Side-chain substitutions in a nanobody against a ribonuclease P protein

The target is the ribonuclease P protein component from Enterococcaceae.

Target sequence: MKKAYRIKKEKEFQQIIENKQSFANRNFIVYVYESPENTHFRVGLSVGKKVGNAVTRNYVKRLIRTSLYDMKGMIQPNYNIVLIARPQVINLSLEEVKKNIVHVFKLANLMK

Starting nanobody, numbered sequentially: EVQLVESGGGLVQAGGSLRLSCVASGIITDETILAWYRQPPGNERDWVATIIVDMTLYADSVKGRFTVSRDNAKNTLYLQMNSLEPEDTATYYCWDVRSDIWGQGTLVTVSS

Folding the sequences together gives this model.
Amino acid sequence: MKKAYRIKKEKEFQQIIENKQSFANRNFIVYVYESPENTHFRVGLSVGKKVGNAVTRNYVKRLIRTSLYDMKGMIQPNYNIVLIARPQVINLSLEEVKKNIVHVFKLANLMK
Amino acid sequence: EVQLVESGGGLVQAGGSLRLSCVASGIITDETILAWYRQPPGNERDWVATIIVDMTLYADSVKGRFTVSRDNAKNTLYLQMNSLEPEDTATYYCWDVRSDIWGQGTLVTVSS
């Protein structure tokens, strides 16, 4: 996942969360913020301690980033997103992570 | 409804430290989004810090000096404030983002 797609500034994360537009499934919560100036979507990830130790959390983050990279052309460009992994993701395969991200992104109207 | 009660404010000299607490009447989980705001005298409320899952977010003016944390077992949000400056003088509020519930505030005065 290229750095240009990552949300860097903490104020931007806060703005997305304050918007209170959230959608969830069993494995993910997503907060959305419409950003008309974007040429592509931007995303911040959060993986909590209940998922596991630091090694496990970094692994889960890598699965999510790989999934988002594989589907980047299918995601609406005009959004800034905070994507939160719920503890149940710990045992998901890459394909299951992709499927669950697509599902929650459809709920949030983030898929093209 | 959730009630939030802040404490730990007071008078402190510049360069000093304080720890604020915010106790929630309801259960706090990792998915609960909690934030600290402050209102300087005669001014609007400004965002200070947010905690969601494993992610901590800070306003630029406090980054490196303030630390937000929580103890879910005690239903308590904390703000550790180090290297306090006179411009940190404000009433500090905790906020439960999803319920839109604010505490009553605790006054912090930083003297030169």

All structures and binding changes described here are computational predictions rather than experimental observations.

The first candidate carries I52L in CDR2, and as a result predicted affinity increases. Ile52 rests against target Ile17 and Ile84, whereas leucine keeps Ile84 and exchanges Ile17 for Tyr31. Its shape may suit this hydrophobic patch better, although polar contacts also shift elsewhere, and binder Asp100 loses its salt bridge to target Lys20. This candidate becomes the working design.

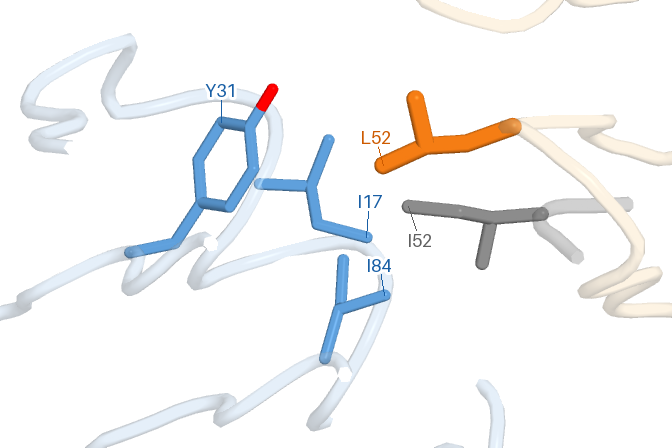
I52L beside target Ile17, Tyr31 and Ile84, with the old side chain gray, the new one orange and target residues blue. The close-ups each come from a single predicted structure, whose polar contacts are dashed; the text follows the consensus of the predictions, so the two can differ.

The D30E+D54N candidate is predicted to bind about as well as the working design. In CDR1, Glu30 trades a salt bridge with target Lys50 for hydrogen bonds to the backbone of Lys49 and Lys50. In CDR2, Asn54 gives up bonds to that same stretch and finds the backbone of target Val47. These exchanges may roughly cancel, and neither substitution is kept.

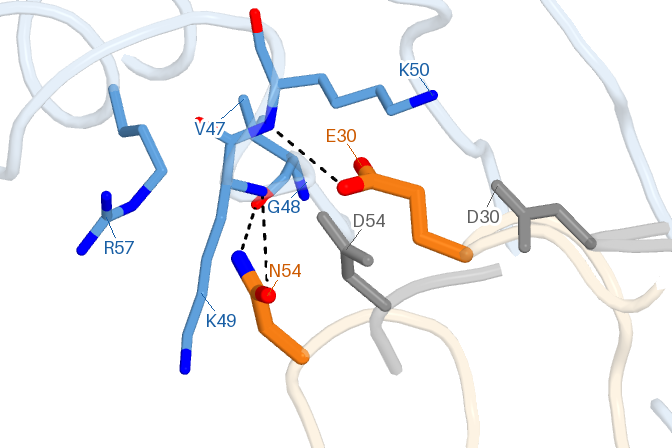
D30E+D54N near target Val47, Gly48, Lys49 and Lys50.

The model indicates that L52F greatly weakens the interface. Phenylalanine lies against target Ile17 and Ile84, much as the original isoleucine does, so the contacts alone do not explain the size of the loss. The rigid ring may be too bulky here.

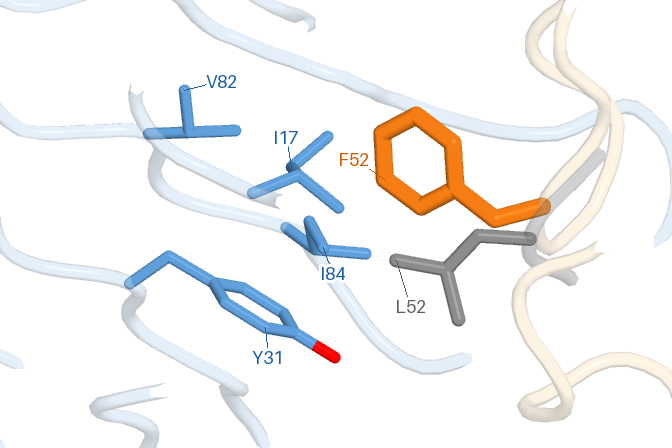
L52F with target Ile17, Tyr31, Val82 and Ile84.

As a result of D54E+V97I, computed affinity rises. Glu54 preserves the hydrogen bonds to the backbone of target Lys49 and Lys50 and adds packing against Lys50. In CDR3, Ile97 retains its hold on target Lys20 and also reaches Glu18. Each substitution lengthens a side chain without altering its chemistry, and either could account for the gain. Both enter the working design.

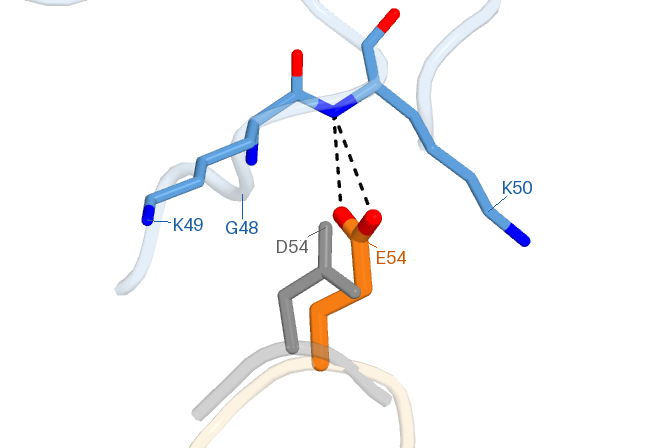
D54E beside target Gly48, Lys49 and Lys50.

The E54K candidate is predicted to be a far worse binder than the working design, and it cannot be placed reliably on the target. Lysine cannot accept backbone hydrogen bonds as a carboxylate does, and its charge is probably repelled by target Lys49 and Lys50.

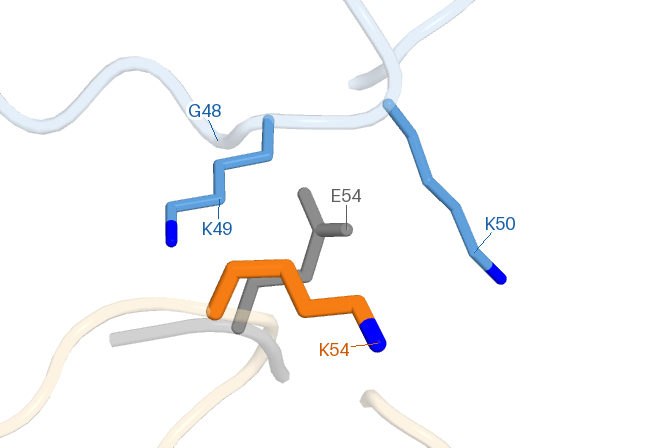
E54K with target Gly48, Lys49 and Lys50.

According to the model, L57D severely weakens the interface, leaving no dependable bound structure. Leu57, in CDR2, lies along a target helix at Glu10, Phe13 and Gln14. Aspartate would remove nonpolar cover from Phe13 and bring a like charge close to Glu10.

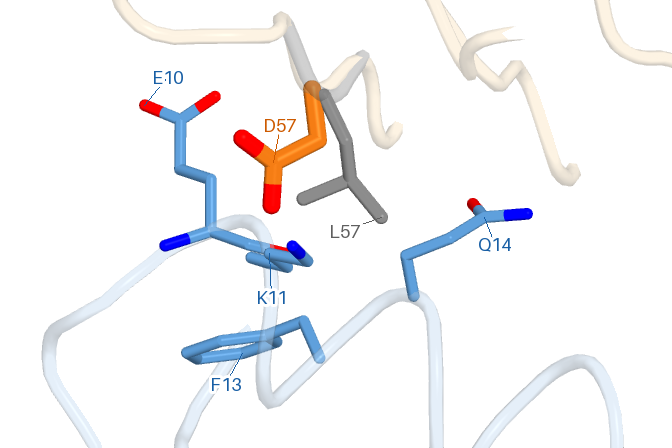
L57D overlaid on the earlier design's pose, with target Glu10, Lys11, Phe13 and Gln14.

With L57F, predicted affinity falls sharply. The ring keeps target Glu10 and Phe13 but contacts Ile17 instead of Gln14. Meanwhile, binder Met55 loses target Ile17, and binder Glu54 loses target Lys50. The larger side chain seems to disturb its CDR2 neighbours, which suggests that hydrophobicity alone is insufficient.

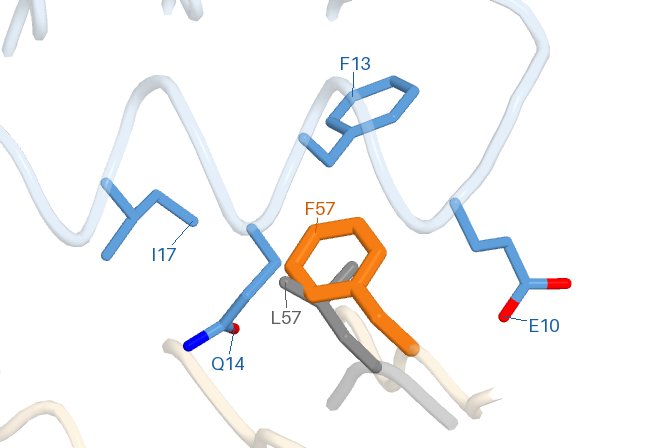
L57F among target Glu10, Phe13, Gln14 and Ile17.

The V53I+W95K+R98T candidate is a better predicted binder than the working design. In CDR2, Val53 only grazes target Ile29, whereas Ile53 settles against Ile84 on a target strand. CDR3 gives up contacts: Lys95 lacks the tryptophan's packing with target Glu18, and Thr98 drops the arginine's hydrogen bonds to target Ser22 and Tyr31. The new hydrophobic contact may outweigh these losses, but the individual contributions cannot be separated here. All three substitutions are carried forward.

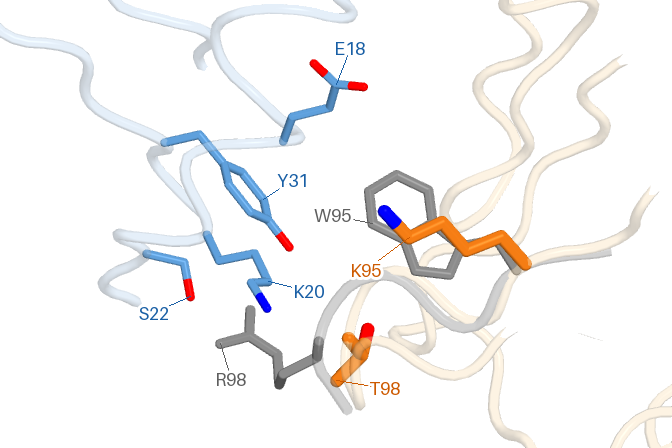
W95K+R98T near target Glu18, Lys20, Ser22 and Tyr31.

The model finds that T50Y, in CDR2, greatly weakens the interface. Tyrosine maintains the threonine's hydrogen bond and packing with target Gln14 and adds a bond to Glu18, while binder Ile97 loses contact with that glutamate. The contacts do not readily explain so large a decline, though crowding is plausible.

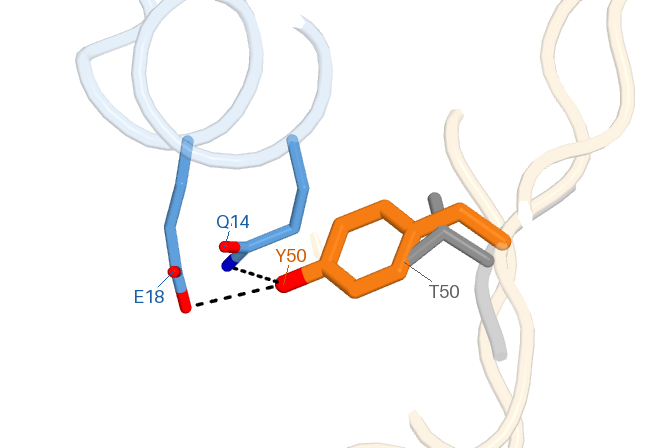
T50Y beside target Gln14 and Glu18.

As a result of I53E+E54T, expected affinity drops steeply. Glu53 abandons target Ile84, a nonpolar partner ill suited to a charge. Thr54 still touches target Gly48 but no longer bonds to the backbone of Lys49 and Lys50. Either loss could be responsible.

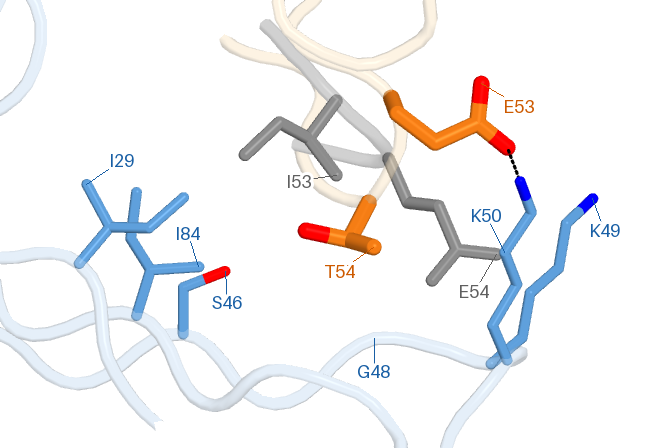
I53E+E54T with target Gly48, Lys49, Lys50 and Ile84.

The I53S+I97Y candidate is modelled as a much poorer binder than the working design. The small, polar Ser53 makes no lasting contact with target Ile84. Tyr97 gains hydrogen bonds to target Gln14 and Glu18 but stops packing against Lys20, and binder Tyr37 loses its own bond to Glu18. The added polar contacts apparently fail to compensate.

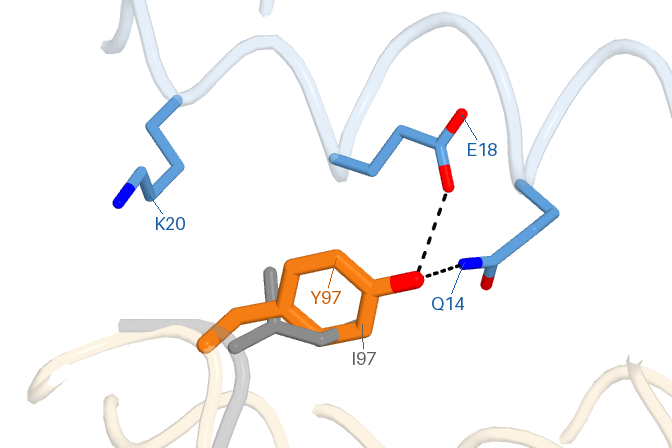
I97Y near target Gln14, Glu18 and Lys20.

In the model, E54D+L57F+I97R weakens the interface drastically, and no trustworthy complex emerges. The substitutions shorten the acid beside target Lys50, put a ring beside Phe13 and bring a positive charge towards Lys20. L57F is strongly unfavourable by itself and may suffice to explain the result.

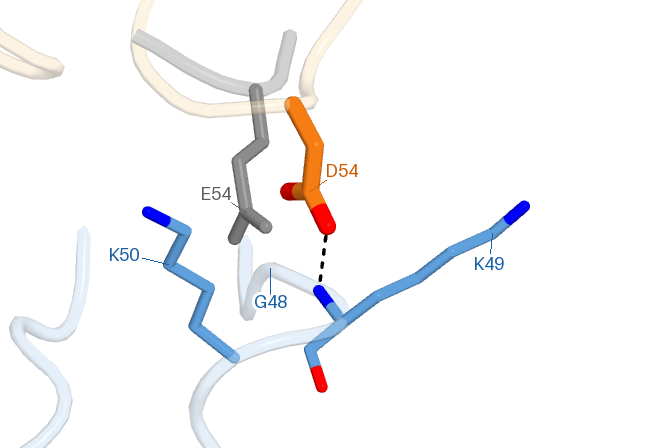
E54D alongside target Gly48, Lys49 and Lys50.

Following T50I+I53V+Y58R, computed affinity decreases greatly. Ile50 still lies against target Gln14 but has no hydroxyl to bond with it, and the shorter Val53 scarcely reaches target Ile84. Arg58 keeps the tyrosine's backbone hydrogen bond to target Glu10, although binder Lys63 no longer packs there. No single substitution can be assigned the loss.

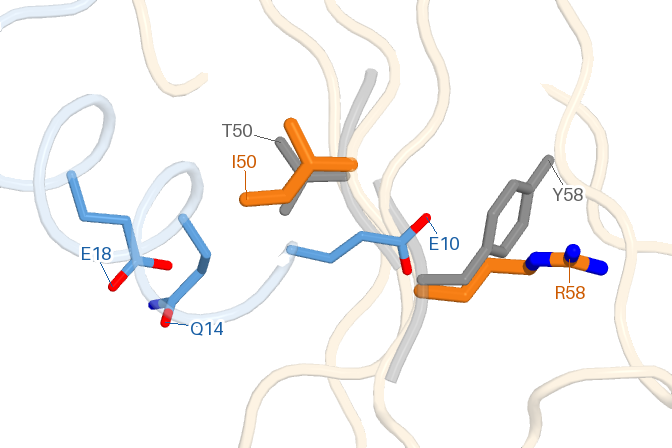
T50I+Y58R with target Glu10, Gln14 and Glu18.

The L57Q candidate is predicted to bind far less well than the working design, and its position on the target is uncertain. Glutamine is neutral, so repulsion by target Glu10 cannot explain every result at this site. Taken with aspartate and phenylalanine, it suggests that the surface around target Phe13 needs both leucine's nonpolar character and its size.

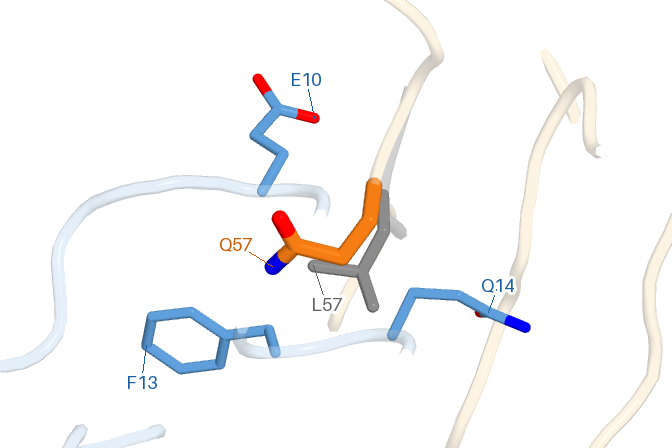
L57Q beside target Glu10, Phe13 and Gln14.

The model indicates that I53Q+M55N strongly weakens the interface. Ile53 covers target Ile84, and Met55 covers target Phe13, Ile17 and Val82. Both amide replacements leave these partners and hydrogen-bond to target Ser46, with Gln53 also bonding to the backbone of target Ala85. Such bonds appear a poor exchange for hydrophobic burial, and binder Asp30 also loses its salt bridge to target Lys50.

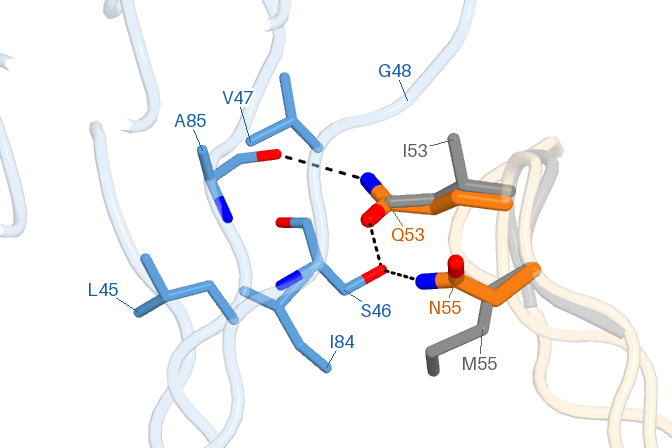
I53Q+M55N with the old binder overlaid on the new pose, near target Ser46, Val47, Gly48, Ile84 and Ala85.

As a result of L52I+E54D, which restores two starting residues, predicted affinity decreases. Leu52 now spans target Ile17 and Tyr31 in the working design, while Ile52 retains only Tyr31. Asp54 makes the same contacts as Glu54. The lost packing and the first candidate both point to position 52, although the shorter acid may contribute.

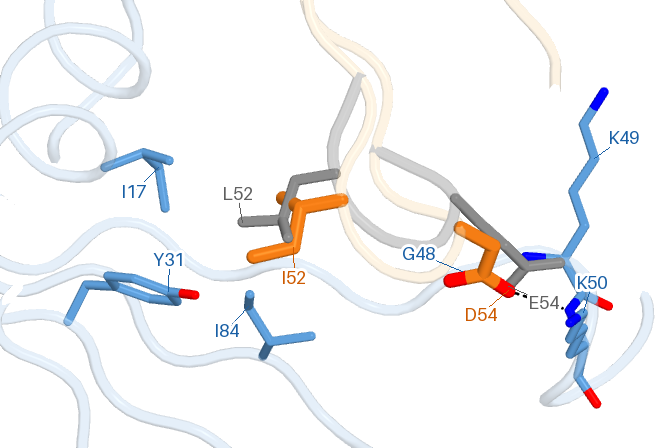
L52I+E54D with target Ile17, Tyr31, Lys49 and Lys50.

The L52R+L57Y candidate is a far worse predicted binder than the working design and has no reliable bound arrangement. Arginine would place a charge where leucine meets target Ile17 and Tyr31, while tyrosine probably shares phenylalanine's excess bulk near target Phe13.

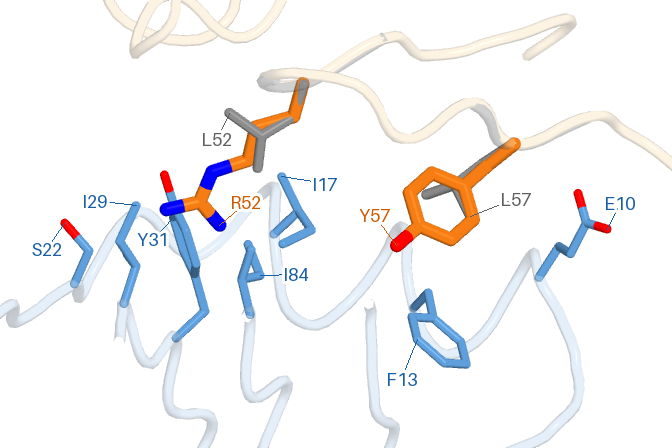
L52R+L57Y overlaid on the earlier design's pose, with target Glu10, Phe13, Ile17 and Tyr31.

The best design overall therefore carries I52L+V53I+D54E+W95K+V97I+R98T. It is predicted to bind far better than the starting nanobody, and its interface is modelled with confidence.

Final sequence: EVQLVESGGGLVQAGGSLRLSCVASGIITDETILAWYRQPPGNERDWVATILIEMTLYADSVKGRFTVSRDNAKNTLYLQMNSLEPEDTATYYCKDITSDIWGQGTLVTVSS

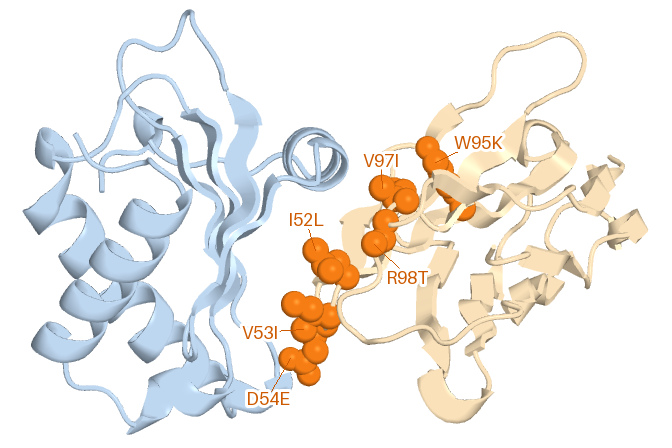
The whole final complex, with the target pale blue, the binder pale orange and side chains that differ from the start as orange spheres.

The predictions favour a binder whose CDR2 covers the target's hydrophobic surface with medium-sized, nonpolar side chains: Leu52 on Ile17 and Tyr31, Ile53 on Ile84, Met55 on Phe13, Ile17 and Val82, and Leu57 on the helix around Phe13. They also favour an acid at binder position 54, facing target Lys49 and Lys50, and a small hydroxyl-bearing residue at position 50, facing target Gln14.

Around this core, binder Ile97 lies against target Glu18 and Lys20, while framework Tyr37 and Trp47 engage the target helix. Binder Asp30, Glu31 and Lys63 form salt bridges with target Lys50, Arg86 and Glu10, respectively, although none of these surrounding positions is varied alone. The changes to avoid are aromatic rings at binder positions 50, 52 and 57, a positive charge at 54, and polar residues at 57 and probably at 53 and 55, even where they offer new hydrogen bonds.